The target was the flagellar secretion chaperone FliS from a candidate division Zixibacteria bacterium.

Target sequence: MNNHLRTYQQMHISGLNQKELIVILYSGALRFIEEGRVLILKKDVPGTHEKLSKARNIFIHLLSTLDMETGGEFAIKLSSLYAYFIEKITMANATKNVEELDEIVPFIKDIKEAWEKIDINGEDIPDSKKMSRMEPVQVFSAEA

Starting nanobody, numbered sequentially along the chain: EVQLVESGGGLVQAGGSLRLSCVASGIISSDSILAWYRQPPGNERDWVATINGNLAIYADSVKGRFTVSRDNAKNTLYLQMNSLEPEDTATYYCWDIGNQIWGQGTLVTVSS

Modelled complex:
Amino acid sequence: MNNHLRTYQQMHISGLNQKELIVILYSGALRFIEEGRVLILKKDVPGTHEKLSKARNIFIHLLSTLDMETGGEFAIKLSSLYAYFIEKITMANATKNVEELDEIVPFIKDIKEAWEKIDINGEDIPDSKKMSRMEPVQVFSAEA
Amino acid sequence: EVQLVESGGGLVQAGGSLRLSCVASGIISSDSILAWYRQPPGNERDWVATINGNLAIYADSVKGRFTVSRDNAKNTLYLQMNSLEPEDTATYYCWDIGNQIWGQGTLVTVSS
């Protein structure tokens, strides 16, 4: 699995700038999620909406920029994960339920670590078993 | 809400320099993730650079020639463009990814 991630990075960006961009975006999303979580507990509805919308927008951007043609099976798995994160953040904001956020944070951190550990010298990424334990792709629904 | 306004574009000779500014009307926190994009005439928007905190990253086509920076006290993002080439001709936009807000753009024309 780490060869697939390294291959994806090499095919889309020479050097490190796609990896670094992705890590910066994950770090921002995690920060916004934590801030939103705190604001839910404080019952600050407008603040919750602001922070969770920012976190969601980061994953929407990540989803929209995936290269599905050259990324193969790994890009498909990532798109499913990003859709899942978007859904849970949306639900957390709608229901003011911190458990929706607490459910996804460990997975977001695991994926971020996998990106951070990509190394031309072949350091291993957490295996695909962690990725395959994620929820099914099509559990996305809009609460209108 | 946040609005972004770019300025500093204009006509410049190849090899010249320009500095673009993007001023936010709302508060930009030091943790905001901000980016520069450009749209060459008749083409789609291309990524130029992104800054998050003190970390800046660049598209390969501009590395070594362009520098992004921010002044949080002035709510301003800068793009210093050196060694400009005709292919750098584009409308340059700043973007706040967290708020999904684009500026209106500033035109840079590089003549040979």

Every structure and binding effect described here was predicted by computation, not measured.

With S29->I in CDR1, the binder was predicted to bind the target far more tightly. Neither serine nor isoleucine made a steady contact with FliS. The pose shifted, and binder D31 stopped packing against target R31, but these changes did not explain the gain. The larger, hydrophobic side chain may have acted indirectly, through the shape of the loop. This mutant became the parent, the design on which further mutations were made and judged until a better one replaced it.

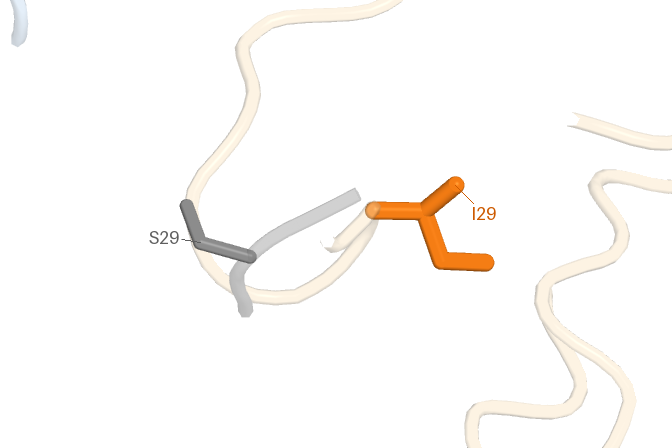
S29->I, with the old binder laid onto the new pose, the old side chain gray and the new one orange; target residues, blue in the close-ups, are too distant to appear. Dashes in these pictures mark polar contacts in a single prediction; some don't hold up in repeat predictions, and the text doesn't count them.

The mutant combining I33->S in CDR1 and I97->A in CDR3 showed a large loss in predicted affinity. In the parent, I33 had rested on target G28 and F32, and I97 on target L25, I58 and H61. The mutant could not be placed reliably on FliS. Shortening both side chains probably removed too much hydrophobic packing, though the share of each was unknown.

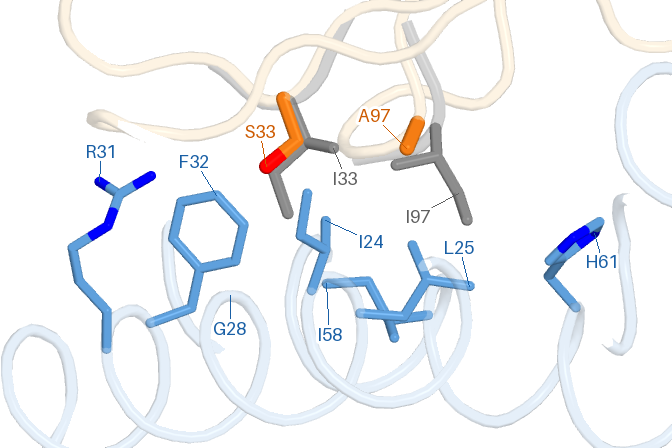
I33->S and I97->A overlaid on the parent's pose, near target L25, G28, F32, I58 and H61.

According to the prediction, the I97->L mutant bound far worse than the parent. Leucine touched the same target residues, L25, I58 and H61, and binder Q100 even gained a hydrogen bond to the backbone of target N57. The contacts therefore did not account for the loss. Leucine and isoleucine are the same size but branch at different carbons, so the exact shape may have mattered.

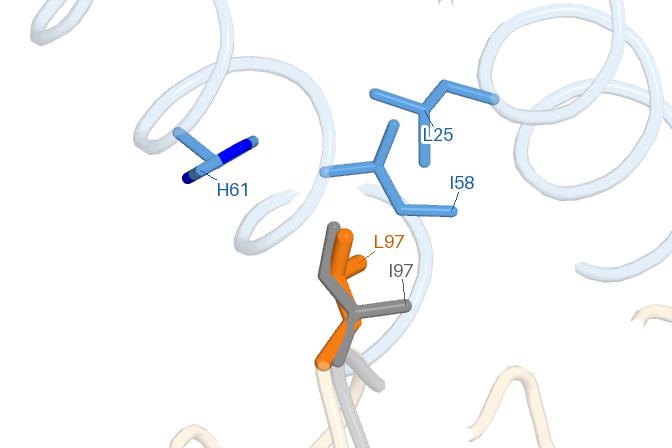
I97->L beside target L25, I58 and H61.

For the mutant with T50->L in CDR2 and G98->Q in CDR3, predicted affinity decreased sharply. T50 had packed against target L21, and the backbone of G98 had formed a hydrogen bond with target N57. No dependable pose emerged for the mutant. Both mutations added bulk where small residues had met the target, and either could have caused crowding.

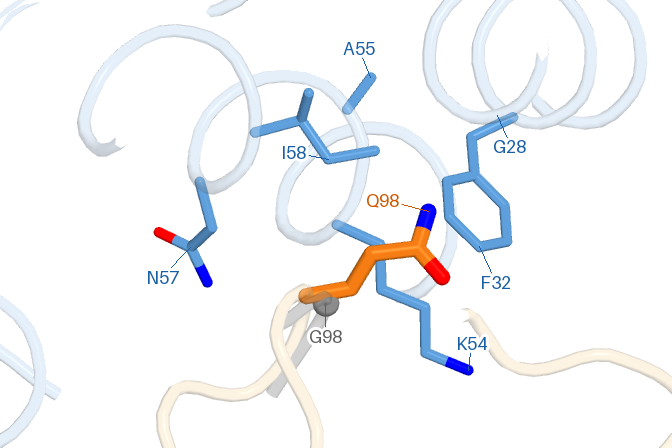
G98->Q overlaid on the parent's pose, near target F32, K54, N57 and I58.

Where I57->D was made in CDR2, the binder's computed affinity fell steeply. Isoleucine had lain against target E20 and L21. In a shifted pose, the aspartate met target I24 instead, as did binder T50, while binder N52 lost its hydrogen bond to the I24 backbone. A carboxylate was probably a poor neighbor for both the acidic E20 and the nonpolar L21.

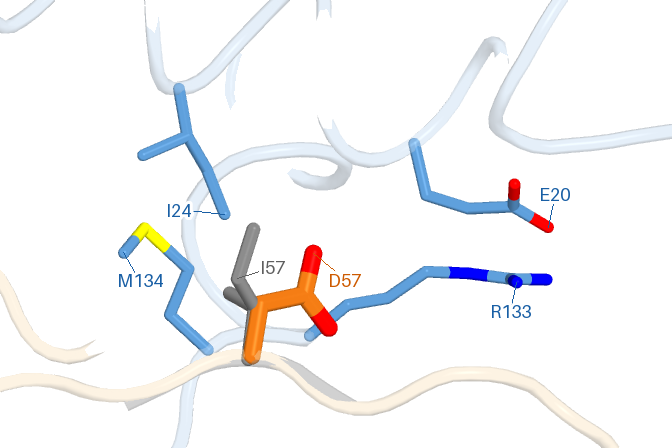
I57->D, with the old binder laid onto the new pose, near target E20, I24, R133 and M134.

According to the structural model, D31->G in CDR1 decreased binding to the target. The hydrogen bond to target R31 came from the binder's backbone, so glycine kept it. The pose nevertheless moved, and binder T50 gained contact with target I24. No lost contact explained the decline, but glycine may have loosened the loop or given up a general attraction to the arginine's positive charge.

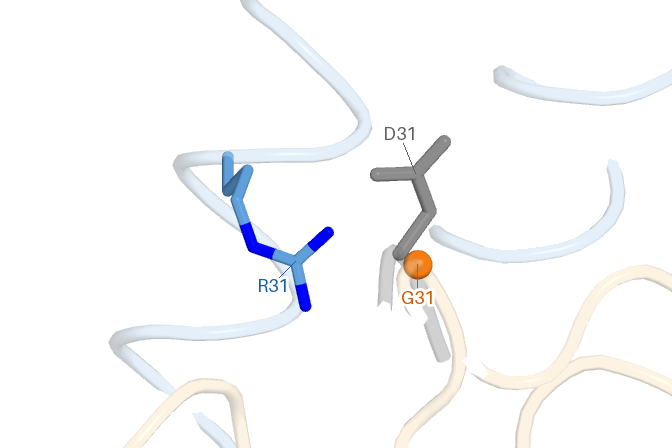
D31->G beside target R31.

With N52->T and I57->F, both in CDR2, the binder was predicted to bind much less tightly. N52 had packed on target I24 and formed hydrogen bonds with that residue's backbone and with target R31, while I57 had covered target E20 and L21. The mutant's placement was too uncertain to read contacts from. Disturbed hydrogen bonds and a bulky ring were both possible causes.

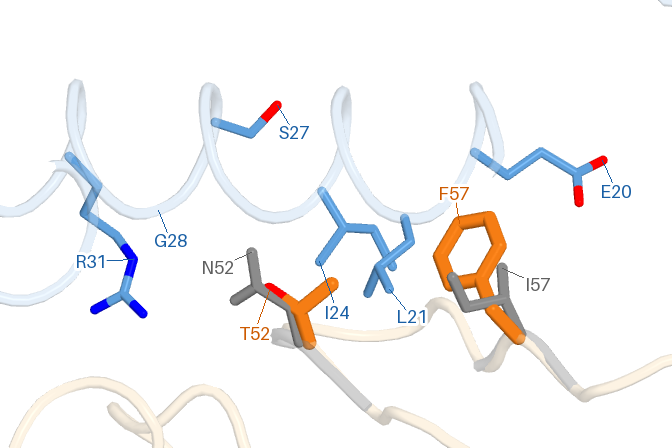
N52->T and I57->F overlaid on the parent's pose, near target E20, L21, I24 and R31.

The mutant carrying N52->T alone also showed a large loss in computed affinity. It too lacked a reliable pose, so the threonine was enough to cause such a loss without the phenylalanine. Threonine is shorter than asparagine and branches next to the backbone. It may have been unable to make the same hydrogen bonds while also fitting awkwardly against target I24.

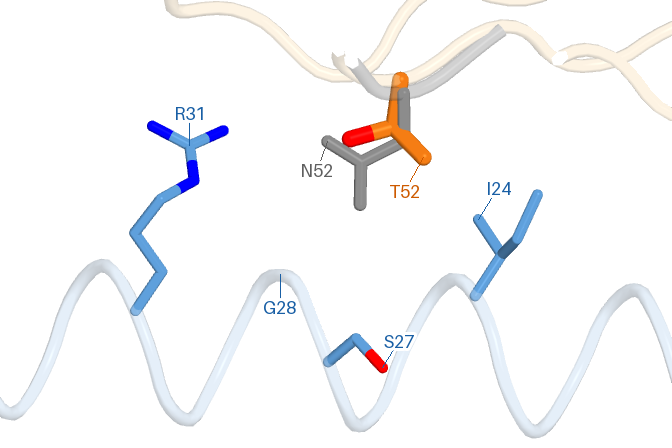
N52->T overlaid on the parent's pose, near target I24, S27, G28 and R31.

The mutant with L55->W in CDR2 and I97->V was predicted to bind far worse than the parent. L55 had leaned on target I24, and I97 on target L25, I58 and H61, but the model could not settle the mutant on FliS. Tryptophan may have been too large, or valine, which keeps isoleucine's branch but lacks one carbon, too short. The pair did not separate these possibilities.

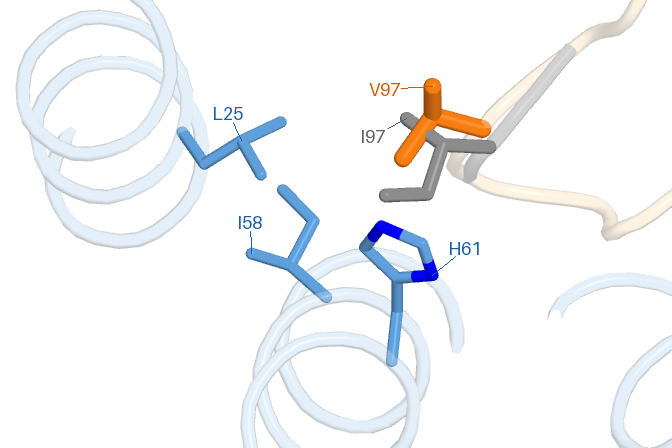
I97->V overlaid on the parent's pose, near target L25, I58 and H61.

With S32->K in CDR1 and I57->L together, predicted affinity dropped greatly. S32 had only grazed target R31, while I57 had packed on target E20 and L21. Again, no trustworthy pose was found. Lysine would have brought a positive charge toward the target's R31 and K54, making repulsion plausible, although the altered branching at binder position 57 could also have contributed.

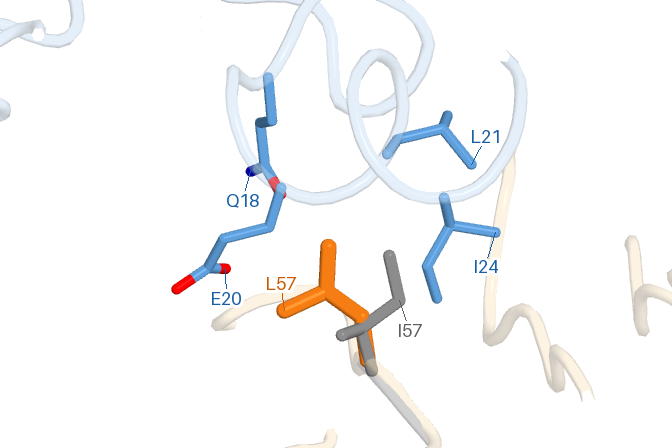
I57->L overlaid on the parent's pose, near target Q18, E20, L21 and I24.

Where L55->S and I57->A were made together, the binder's predicted affinity climbed. The pose shifted, and the smaller residues kept the same partners, with S55 against target I24 and A57 against target E20 and L21. Less bulk may have let CDR2 settle more comfortably on this helix, though neither mutation could be credited separately. Both were carried forward in the new parent.

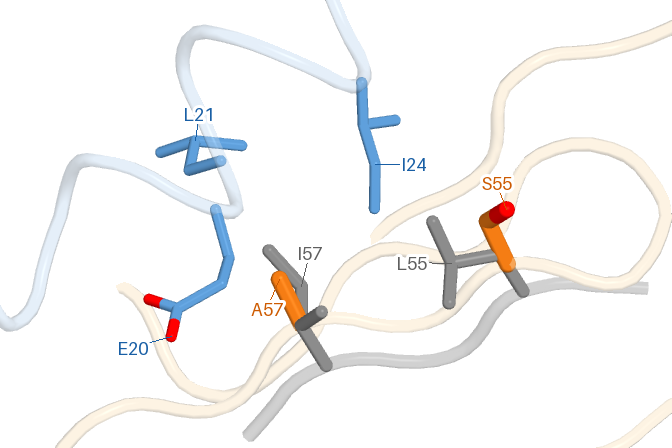
L55->S and I57->A beside target E20, L21 and I24.

In the model, D31->S with N52->R greatly decreased binding. The parent had engaged target R31 through both the D31 backbone and N52, which also contacted target I24. The mutant had no reliable position on FliS. Removing a negative charge and adding a long, positive side chain near the target's arginine probably made a poor match in charge, and perhaps in size.

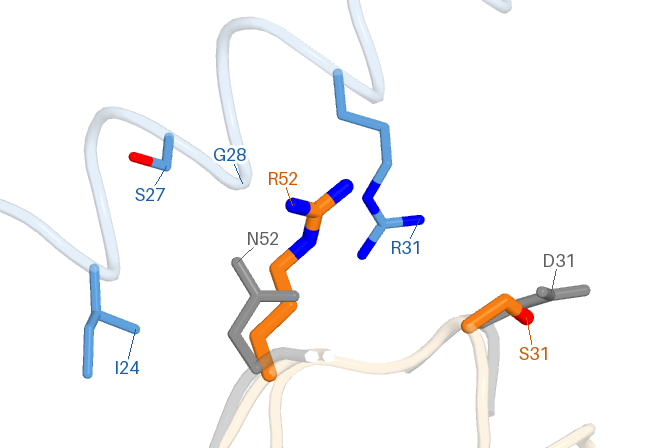
D31->S and N52->R overlaid on the parent's pose, near target I24, S27, G28 and R31.

With S55->E and G98->E, the binder was expected to bind less tightly. E55 still touched target I24, and E98 kept the backbone bond to target N57 while adding packing on target F32 and K54. The pose shifted, however. Binder D31 traded its backbone bond with target R31 for one with K54, and binder I33 and W47 reached target I58 and E20, respectively. Binder T50 left target L21, and N52 lost its bond to the target's I24 backbone. The new contacts apparently did not repay the rearrangement.

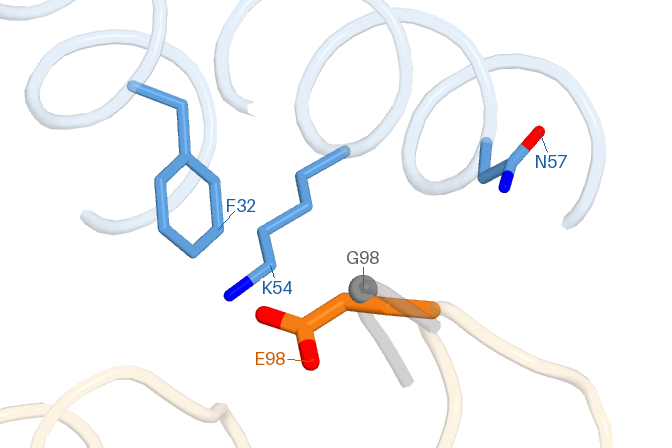
G98->E beside target F32, K54 and N57.

The mutant combining S32->A and T50->L showed a large loss in modelled affinity. Alanine, like serine, only brushed target R31. Leucine extended position 50's packing from target L21 to I24 and L25, and binder A57 also reached I24. Meanwhile, binder S55 lost its contact with I24, and N52 its hydrogen bond to that residue's backbone. The leucine may have displaced its CDR2 neighbors, although it was never tested alone.

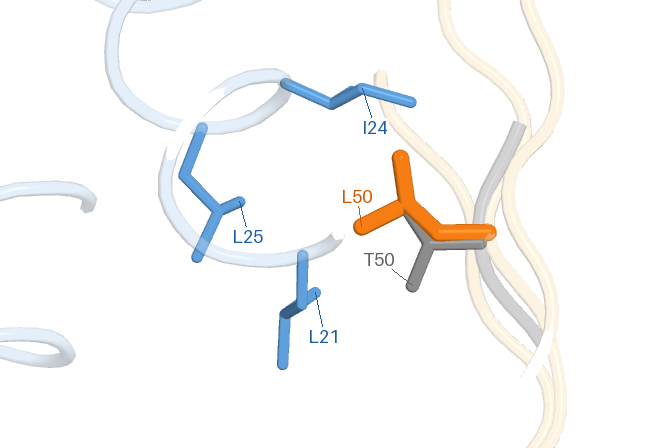
T50->L beside target L21, I24 and L25.

According to the prediction, the mutant with S32->G and G98->T bound far worse than the parent. G32 lost serine's faint contact with target R31. T98 retained the backbone bond to target N57 and added packing on target F32 and K54. Binder D31 gained salt bridges with target K51 and K54 but came close to the like-charged target E50, and binder N52 lost its bond to the target's I24 backbone. A side chain at 98 may have forced an unfavorable adjustment, or the glycine at 32 may have loosened CDR1.

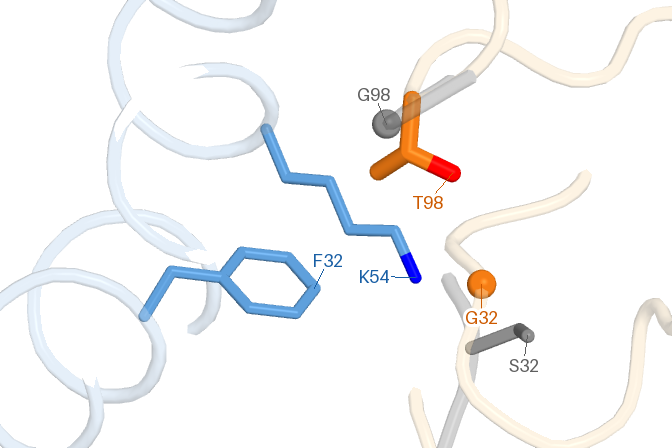
S32->G and G98->T, with target F32 and K54.

For the mutant with D31->Y and I97->G, predicted affinity decreased severely. In the parent, the D31 backbone had bonded to target R31, and I97 had packed against target L25 and I58. The mutant's pose was unresolved. Glycine left no side chain for that hydrophobic patch, a likely cost given the other results at 97, but the bulky tyrosine could not be ruled out.

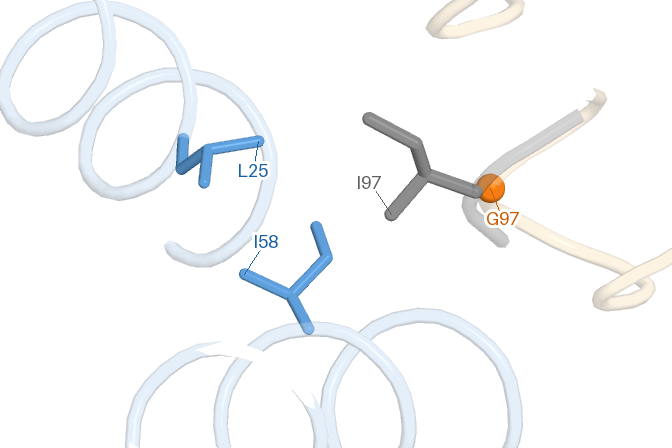
I97->G overlaid on the parent's pose, near target L25 and I58.

Where S32->E and N52->S were made, the binder's computed affinity rose. Position 32 exchanged its marginal contact with target R31 for a salt bridge with target K54. S52 gave up asparagine's hydrogen bonds and only skimmed target I24, so those bonds were dispensable in this setting. Binder I33 gained packing on target I58, while I97 lost contact with target L25. The salt bridge was a plausible source of the gain, and serine, being small and unbranched, may have fitted where threonine had not. Neither mutation was isolated, and both passed into the new parent.

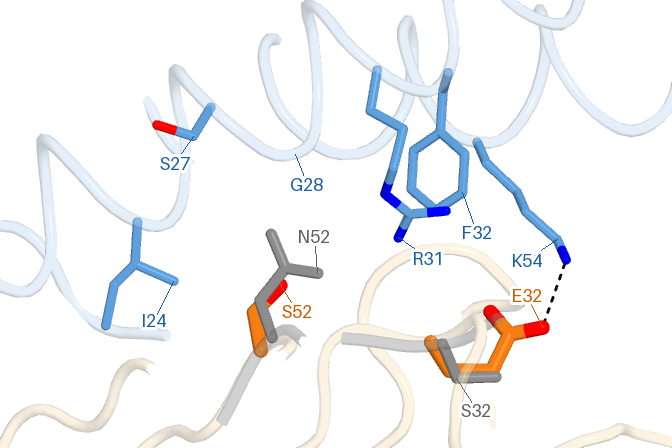
S32->E and N52->S, with target I24, G28, R31, F32 and K54.

According to the structural model, S55->A with N99->D in CDR3 left binding about the same. Alanine rested on target I24 as serine had, and aspartate turned a slight contact with target K54 into a salt bridge. Since binder E32 had already paired with that lysine in the parent, another acid may have added little. These mutations were not kept.

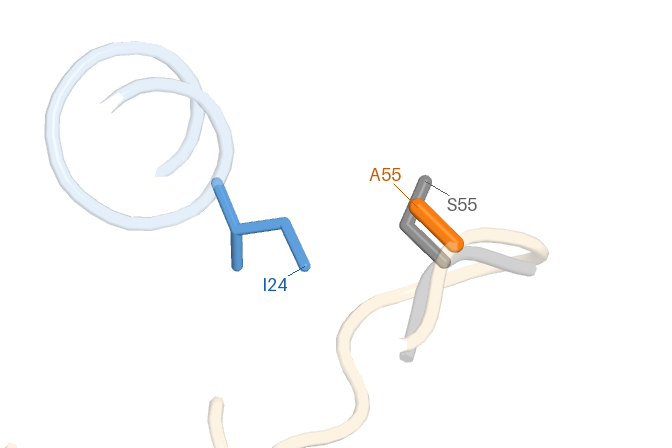
S55->A beside target I24.

The best design overall carried S29->I, S32->E, N52->S, L55->S and I57->A. It had a confidently modelled interface and was predicted to bind far better than the starting nanobody.

Final sequence: EVQLVESGGGLVQAGGSLRLSCVASGIIISDEILAWYRQPPGNERDWVATISGNSAAYADSVKGRFTVSRDNAKNTLYLQMNSLEPEDTATYYCWDIGNQIWGQGTLVTVSS

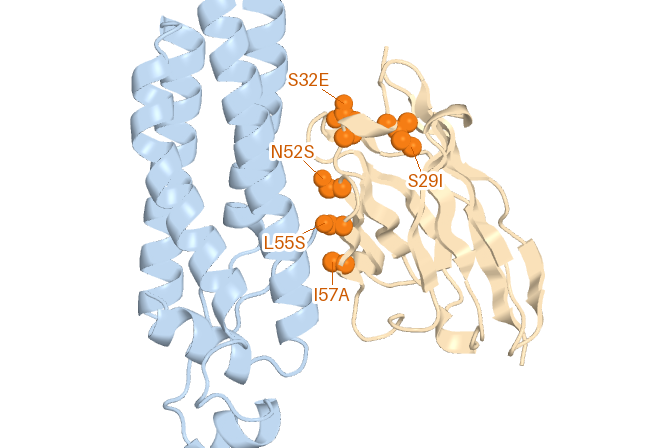
The whole final complex, with the target pale blue, the binder pale orange and the side chains that differ from the start as orange spheres.

For a binder to this mostly helical face of FliS, the predictions favored a closely fitted hydrophobic center. Binder I33 lay on target G28, F32 and I58, binder I97 on target I58 and H61, and W95 on H61. Every mutant that replaced I97 fared far worse, even with leucine. Beside it, the predictions favored G98, whose backbone bonded to target N57, a residue that binder Q100 also touched.

Along target E20, L21 and I24, they favored small residues in CDR2: threonine at 50, serine at 52, serine or alanine at 55, and alanine at 57. In CDR1, they favored isoleucine at 29, despite its lack of steady contact, and acidic residues at 31 and 32, facing target R31 and K54. The framework and the end of CDR2 completed the interface through positions that were never varied, with binder W47 on target L21, Y58 and K63 at target N17, and D60 at target S14.

The predictions argued against aspartate at binder position 57, threonine at 52 and glycine at 31, each of which was tested alone. Less directly, from paired mutations, they argued against positive charges at 32 or 52, leucine at 50 and a side chain at 98. Extra packing or another salt bridge did not guarantee a predicted gain, especially when it came with a disturbance of the neighboring contacts.